Side-chain requirements of a nanobody designed against a Toprim domain-containing protein

The target was a Toprim domain-containing protein from Pseudomonadota, or possibly a single domain of it. Its site comprised a patch of strands, an adjoining proline-containing loop and the flanking helices.

Target sequence: MCHLLKNDKLVQANIGGRKRGCFHIIGDLSDKILICEGFATGASLHEDSGQRVVIAFDAGNLLPVAKNIRDLSPESEIIICGDNDLSGVGQTKAREAALSIGGKILIPPIPGQDWNDVLKGENHNA

The binder was a 114-residue nanobody (VHH) with the starting sequence: QVQLQESGGGLVQAGGSLRLSCAASGSTYPIEPMGWYRQAPGKQREFVAISQGGLGLHAGSVKGRFTISRDNAKNTVYLQMNSLEPEDTAVYYCNVLVAGTHYWGQGTQVTVSA

The two are predicted to dock like this:
């Protein structure tokens, strides 16, 4: 189940899969909105912060989802919580999304980590 | 040139409290996010807490005992550490992001005795 923005209105899509700009929401409306790629990371972010979390499913979808969320929440603080993957794609896509909407970025500073790993206390650097 | 000044480390008995500070200076760009990491002997550096845009995130092992906070006017991040345990013994490092580059402090030693 994912959400799309149609005619400036939030709607649910019954058809999953590869829809650009489609997202999933965890949590109630909050003054800060966190956007991340994966469900596990999103669950950990919500559990720790209590803030609404938006899941974009993959790094390439961060930008269109961020734009949709900014349109729905013009005054909210939006923070893109990206992975520090070894390829660099996660950081690059998260930074691009944050810049496009005047948002902020959170990336774990140690390569190879994502926010799910660090918030759960699991260390996969070995 | 970005400069980080860490303070507040020391020796404390288990159950005690410490407050770490890290003041950042020397940048015309915004200094954010700011956070704390730690490294115990023989272990890899691990996440403790990070502050961004008024949001604070904490590692599961310290949640409820440690609280990150920030004074934006002073570009200073704080880590209030309560109910300290011997397992919290480590060098604590400040980390900041400035213009896409992460900067690390020199570290401050925290030692928790049984």
């Amino acid at each position: 189940m994912c959400h799309l923005l149609k005619n400036d209105k939030l709607v649910q899509a019954n058809i999953g899969g590869r829809k650009r700009g489609c997202f999933h929401i965890i949590g109630d409306l909050s003054d800060k909105i966190l956007i991340c790629e994966g469900f596990a990371t999103g669950a950990s972010l919500h559990e720790d912060s209590g803030q609404r979390v938006v899941i974009a499913f993959d790094a390439g979808n961060l930008l269109p989802v961020a734009k949709n969320i900014r349109d729905l929440s013009p005054e909210s603080e939006i923070i893109i919580c990206g992975d520090n993957d070894l390829s660099g794609v996660g950081q690059t896509k998260a930074r691009e999304a944050a810049l496009s909407i005047g948002g902020k970025i959170l990336i774990p500073p140690i390569p190879g980590q994502d926010w799910n790993d660090v918030l759960k206390g699991e260390n996969h650097n070995a | 040139q970005v400069q980080l000044q860490e303070s507040g480390g020391g020796l404390v008995q288990a159950g005690g409290s410490l407050r770490l500070s890290c003041a950042a200076s020397g940048s015309t760009y915004p200094i954010e996010p700011m956070g704390w990491y730690r490294q115990a002997p023989g272990k890899q550096r691990e996440f403790v807490a990070i502050s961004q845009g008024g949001l604070g995130l904490h590692a599961g092992s310290v949640k409820g005992r440690f609280t990150i906070s920030r004074d934006n006017a002073k570009n200073t991040v704080y880590l209030q550490m309560n109910s300290l345990e011997p397992e919290d013994t480590a060098v604590y490092y400040c980390n900041v992001l400035v213009a896409g580059t992460h900067y690390w402090g020199q570290g401050t030693q925290v030692t928790v005795s049984a």

Residues were numbered sequentially along each chain, without an antibody scheme. All structures and changes in binding came from computation, not from measurement.

In the starting model, the binder's CDR2 lay across target Leu34, Ile79, Leu106 and Trp115. Binder Tyr37, Asn95, His102 and Trp104 surrounded target Pro109, while binder Glu32 and Lys63 formed salt bridges with target Lys104 and Asp48, respectively. Each step was made on the running best and compared with it.

1. Under Q52E+A99G, interaction with the target was predicted to be favoured. In CDR2, Gln52 had rested against target Ile79, Lys104 and Leu106 and hydrogen-bonded to the Ile105 backbone. Glu52 kept only the Lys104 and Leu106 contacts, although its negative charge may have suited the lysine. Position 99 in CDR3 made no lasting contact in either form. Neither replacement could be credited alone, and both were carried forward.

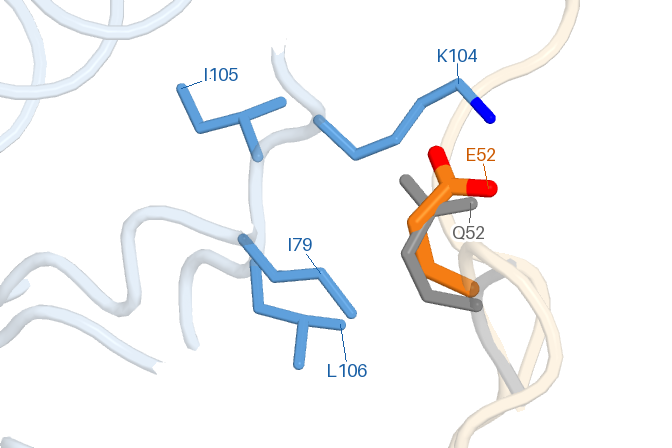
Q52E beside target Ile79, Lys104, Ile105 and Leu106, with the old side chain in gray, the new in orange and target residues in blue. The close-ups each come from a single predicted structure, whose polar contacts are dashed; only those that persist from model to model count as bonds in the text.

2. The G56H+L57G mutant was classified by prediction as strongly affinity-reducing. Binder Gly56 had grazed target Asp48, and binder Leu57 had lain against target Leu45 and Trp115. The variant could not be placed reliably, so its contacts were unknown. Both the loss of leucine's hydrophobic cover and crowding by histidine were plausible causes.

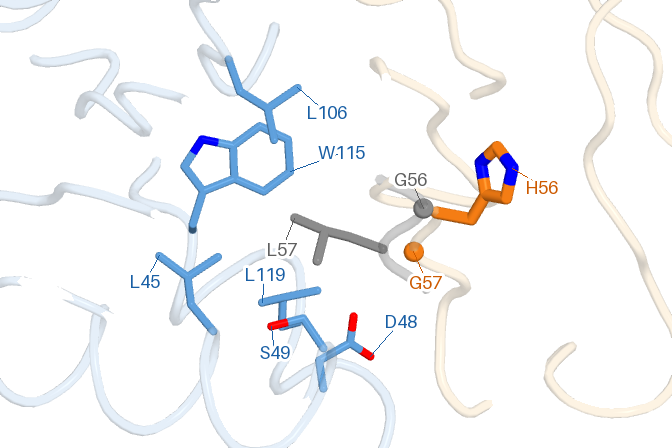
G56H+L57G near target Leu45, Asp48 and Trp115.

3. The E32L variant's computed affinity decreased sharply. In the running best, Glu32 of CDR1 formed a salt bridge with target Arg95 and leaned on Ile105, whereas Leu32 held no stable contact. Leucine cannot pair with arginine, and the lost charge pairing probably contributed to the decline.

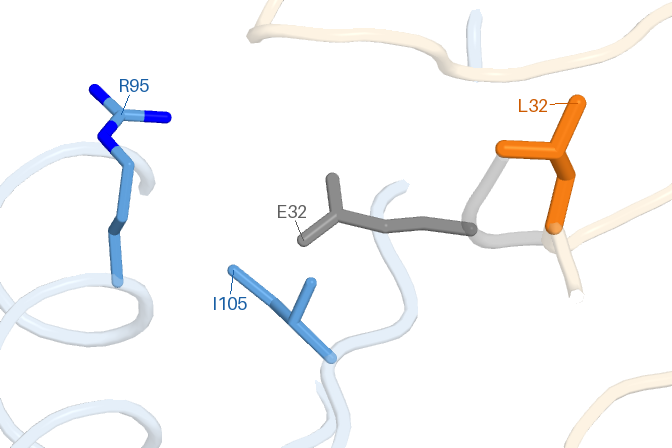
E32L with target Arg95 and Ile105.

4. Set against the running best, L97Q was modelled as a weaker binder. Leu97 in CDR3 had brushed target Arg95, Ile105 and Ile107, and Gln97 brushed only the isoleucines. Binder Glu32 also switched its salt bridge from target Arg95 to Lys104. A polar amide may have been a poorer neighbour for two hydrocarbon side chains.

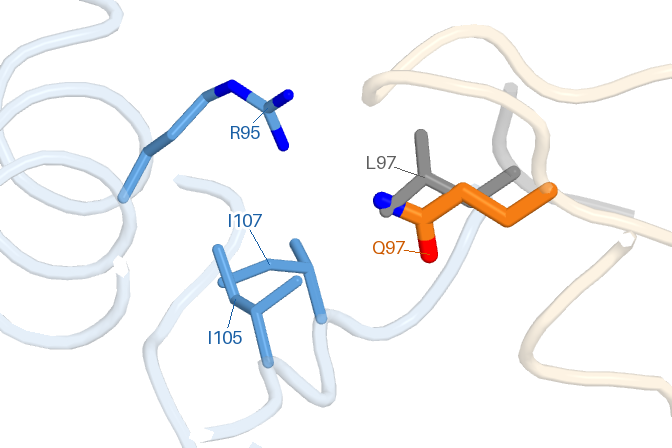
L97Q beside target Arg95, Ile105 and Ile107.

5. With G53N+N95D, interaction was predicted to be strongly disfavoured. Gly53 in CDR2 had sat lightly against target Lys32, Glu77, Ile79 and Lys104, and Asn53 made hydrogen bonds with the first two. In CDR3, however, Asp95 lost the contact that Asn95 had made with target Pro109, and the salt bridge to target Arg95 also disappeared. Added bulk at 53 or a charge near the proline could have outweighed the new bonds.

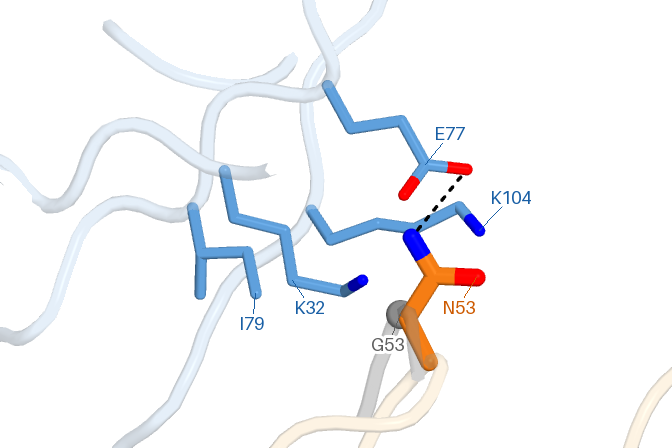
G53N among target Lys32, Glu77, Ile79 and Lys104.

6. Prediction classed G53D+H58R as markedly affinity-reducing. Binder Asp53 pressed against target Glu77, bringing two negative charges together. Binder His58 had hydrogen-bonded through its backbone to target Asp48, but Arg58 only skimmed Asp48 and Leu119, and binder Lys63 lost part of its hold on Asp48. Repulsion and the loosening around that aspartate may both have contributed.

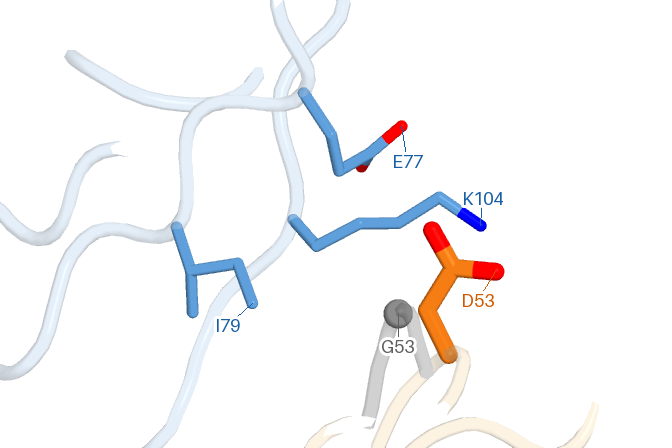
G53D beside target Glu77, Ile79 and Lys104.

7. The modelled affinity of G54Y fell steeply. Like the glycine before it, Tyr54 in CDR2 scarcely reached target Lys32, while binder Lys63 sat less closely against target Asp48. These contacts did not explain so large an effect. The loop may have needed a backbone shape that glycine adopts more easily.

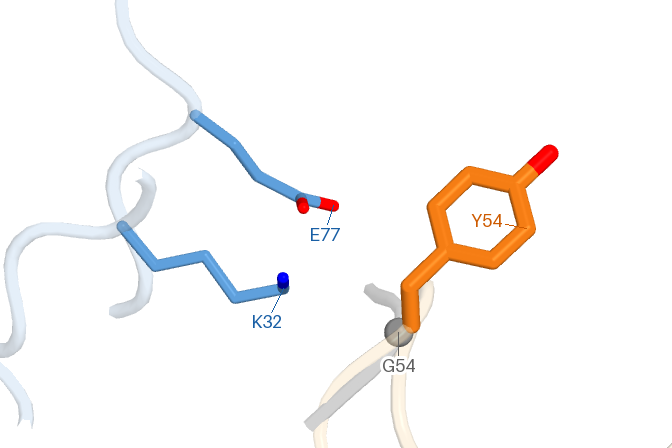
G54Y near target Lys32 and Glu77.

8. Compared with the running best, G54L+L55Y was expected to be a far weaker binder. Binder Leu55 had covered target Leu34 and Ile79, with Gly54 of the binder just touching target Lys32. No dependable complex emerged for the variant. Since replacing Gly54 alone had already been costly, the result could not be assigned to the larger ring at 55.

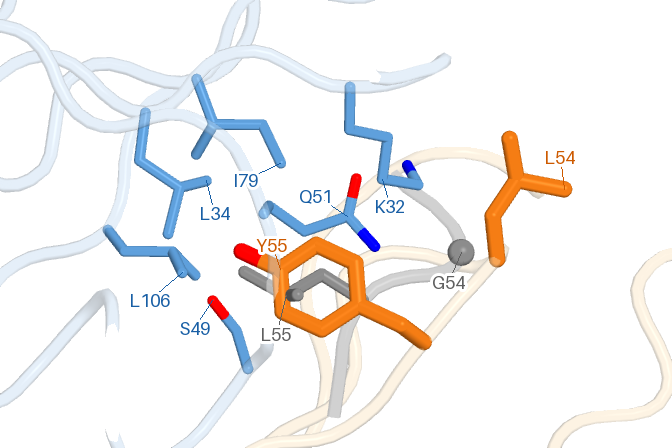
G54L+L55Y near target Lys32, Leu34 and Ile79.

9. Under T28K+E52R, interaction was computed to be disfavoured. Position 28 in CDR1 had no persistent contact before or after. Binder Arg52 retained the contacts with target Lys104 and Leu106 and added a hydrogen bond to the Ile105 backbone, but the salt bridges to target Arg95 and Asp48 were lost. Those losses may have outweighed the gain, though it was unclear which replacement caused them.

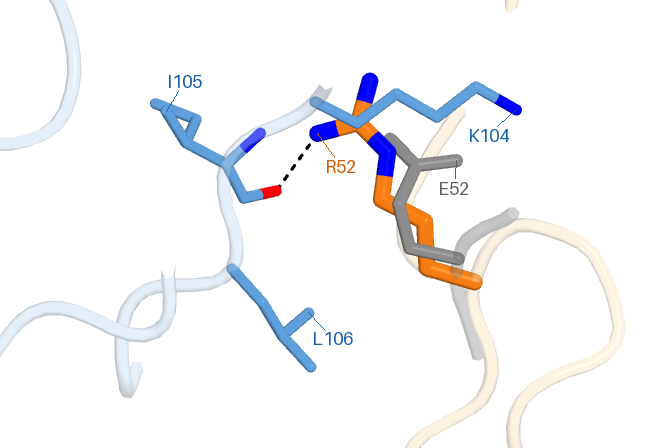
E52R with target Lys104, Ile105 and Leu106.

10. The predicted classification of T101P was affinity-enhancing. Neither threonine nor proline at this CDR3 position engaged the target steadily. Elsewhere, binder Leu55 gained contact with target Lys32, as it had in several poorer variants, and binder Gly60 lost its backbone hydrogen bond with target Leu119. The contacts thus offered no clear explanation, although proline may have stiffened the loop in a useful shape. T101P joined the running best.

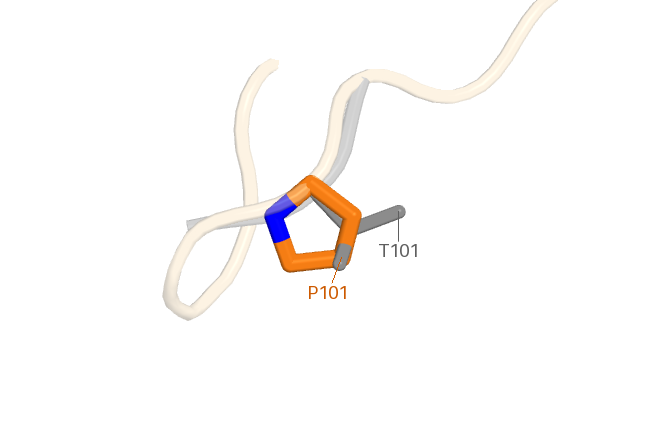
T101P, with no target residue near enough to be drawn.

11. The E52Y+L55F variant's predicted affinity decreased greatly. Binder Tyr52 exchanged target Leu106 for Ile79, while binder Phe55 kept leucine's partners and added target Ser49 and Gln51. Meanwhile, CDR1 lost its salt bridge to target Arg95 and its contacts with Ile105. The two rings may have shifted the binder, enlarging one side of the interface at the expense of the other.

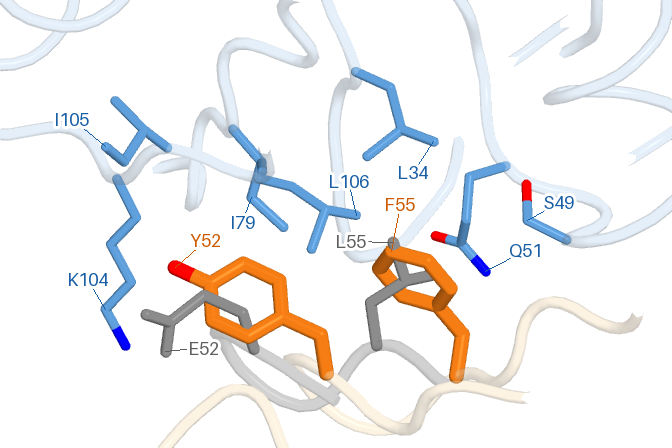
E52Y+L55F among target Leu34, Ser49, Gln51, Ile79, Lys104 and Leu106.

12. Set against the running best, E52M+L57Y was computed to be a much weaker binder. Binder Glu52 had contacted target Lys104 and Leu106, and binder Leu57 had fitted against target Asp48 and Trp115. The variant's placement was too uncertain for contacts to be read. Tyrosine may have been too bulky at 57, but its effect could not be separated from that of methionine.

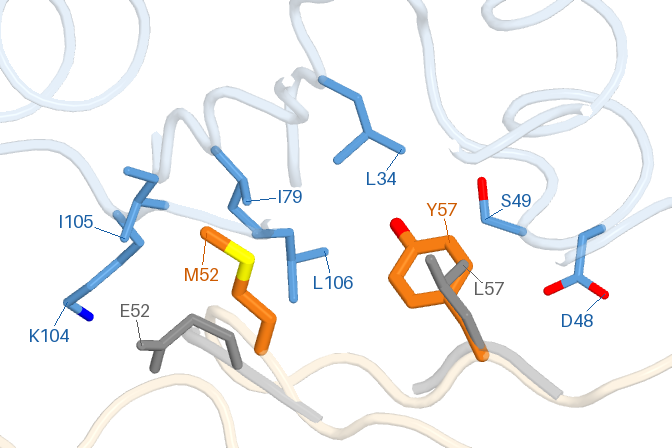
E52M+L57Y laid onto the earlier design's pose, near target Asp48, Lys104, Leu106 and Trp115.

13. With H102V, interaction was expected to be heavily disfavoured. His102 in CDR3 had spanned target Ile107 and Pro109, whereas Val102 reached only the proline. Binder Glu32 and Pro33 also came away from target Ile105. The short, branched valine apparently could not cover the loop as the flat histidine ring had.

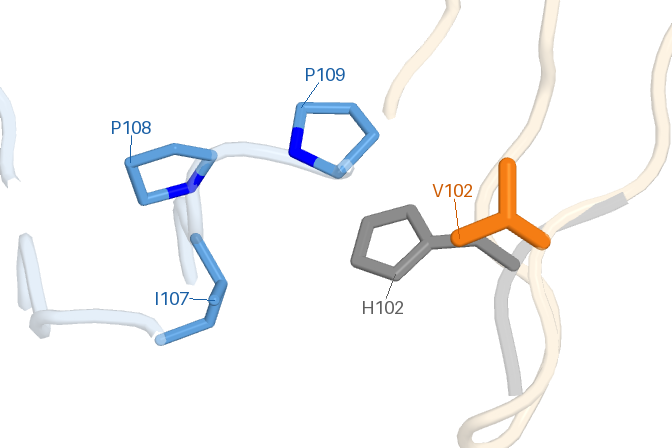
H102V beside target Ile107, Pro108 and Pro109.

14. Modelling classed G100D as strongly affinity-reducing. Gly100 in CDR3 had lain just within reach of target Arg95, yet Asp100 formed no stable contact despite its complementary charge. CDR1 lost both its salt bridge to that arginine and its contacts with target Ile105. Aspartate may have altered the CDR3 backbone or repelled binder Glu32.

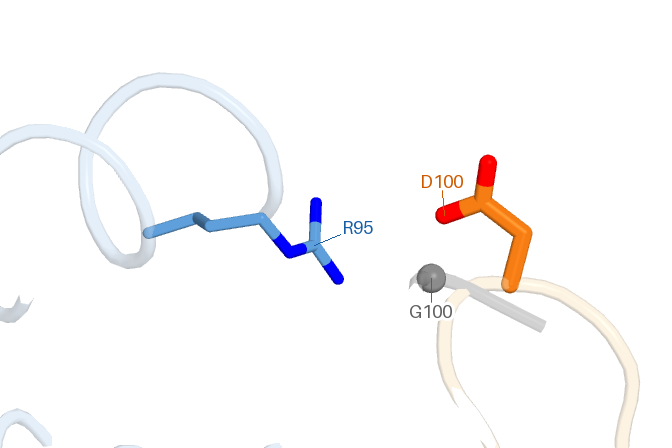
G100D near target Arg95.

15. The P33Q+H58Y variant's computed affinity increased. Pro33 in CDR1 had rested on target Ile105 and Leu106. Gln33 lay along Leu106 and Ile107 and hydrogen-bonded to the Ile107 backbone, which a proline side chain cannot do. Binder Tyr58 preserved the backbone bond to target Asp48, and binder His102 gained a bond to the backbone of target Pro108. The added bonds offered a plausible explanation, but neither replacement was tested alone. Both were carried forward.

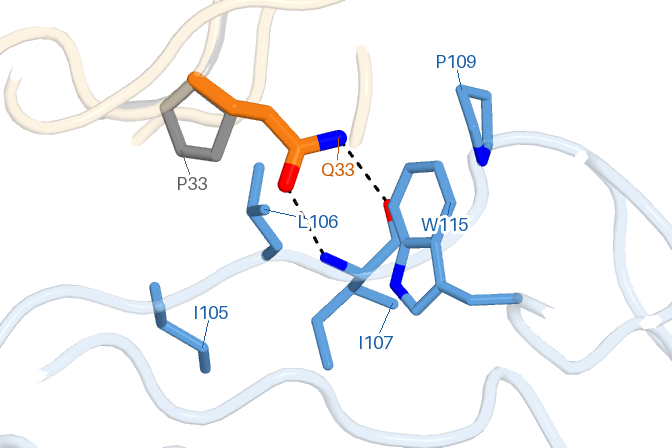
P33Q beside target Ile105, Leu106 and Ile107.

16. Relative to the running best, G53I+L55G was predicted to be a weaker binder. Binder Gly55 gave up leucine's contacts with target Lys32, Leu34 and Ile79, while binder Ile53 reached target Leu34 and Leu106, which glycine had not. The binder also lost the contact of Leu57 with target Trp115 and the bond from Tyr58 to target Asp48. Moving the hydrophobic side chain along CDR2 seemed to compensate only partly.

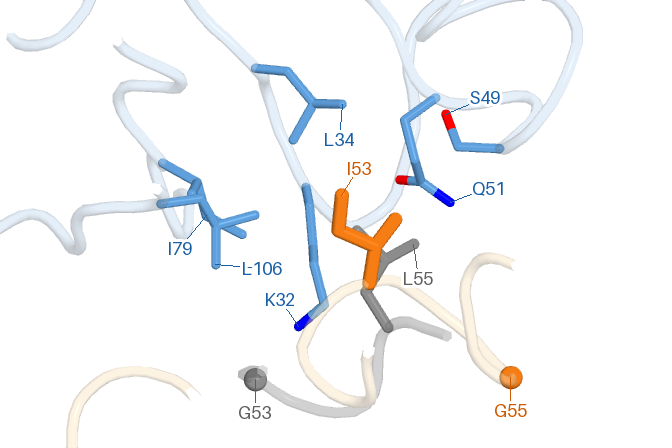
G53I+L55G near target Lys32, Leu34, Ile79 and Leu106, with the old binder laid onto the new pose.

17. Under Q33S+E52R, interaction was predicted to be essentially unaffected. Binder Ser33 lost glutamine's hydrogen bond to target Ile107 and only grazed Leu106. Binder Arg52 kept glutamate's contacts and again bonded to the backbone of target Ile105, this time with the salt bridges intact. One backbone bond may have offset the other, and the result suggested that a negative charge at 52 was not essential. The running best was retained.

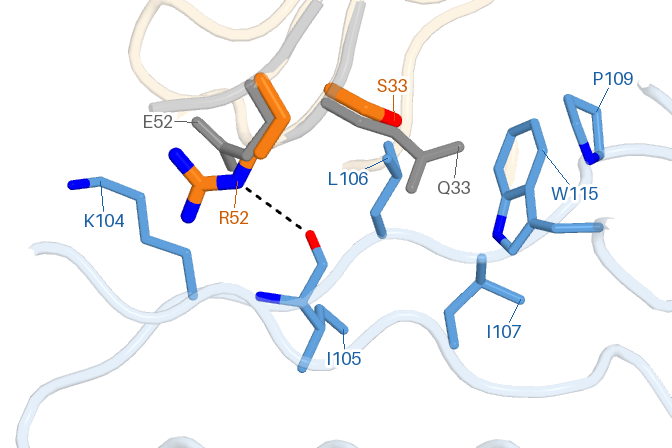
Q33S+E52R along target Lys104, Ile105, Leu106 and Ile107.

The best design overall arose at step 15 and carried P33Q+Q52E+H58Y+A99G+T101P. It was predicted to bind far better than the starting nanobody, and its interface was modelled with confidence.

Final sequence: QVQLQESGGGLVQAGGSLRLSCAASGSTYPIEQMGWYRQAPGKQREFVAISEGGLGLYAGSVKGRFTISRDNAKNTVYLQMNSLEPEDTAVYYCNVLVGGPHYWGQGTQVTVSA

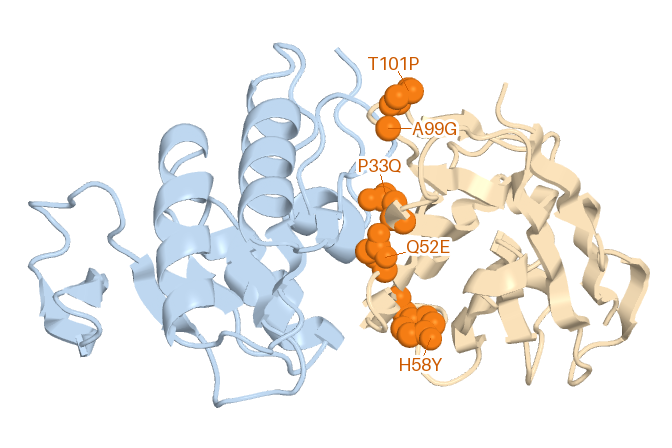
The whole final complex, with the target in pale blue, the binder in pale orange and the side chains that differ from the start as orange spheres.

Taken together, the predictions favoured a binder that covered the target's hydrophobic surface and paired with the charges at its edges. In the final model, binder Leu55 covered target Leu34 and Ile79, binder Ile50 and Leu57 met target Trp115, and binder Phe47 met target Val118 and Leu119. Binder Tyr37, Asn95, His102 and Trp104 enclosed target Pro109, with histidine preferred to valine at 102 and leucine to glutamine at nearby 97. An acidic side chain at binder position 32 suited target Arg95, while binder Lys63, which was never varied, paired with target Asp48. Proline was favoured at binder position 101, as was glutamine at 33 when accompanied by tyrosine at 58.

The predictions argued against replacing binder Gly54 with tyrosine or Gly100 with aspartate. On the less direct evidence of paired replacements, they also disfavoured side chains at binder position 53, including an acid beside target Glu77, and either glycine or aromatic rings in place of binder Leu55 and Leu57. Extra contacts did not rescue any variant that lost the salt bridge between binder Glu32 and target Arg95.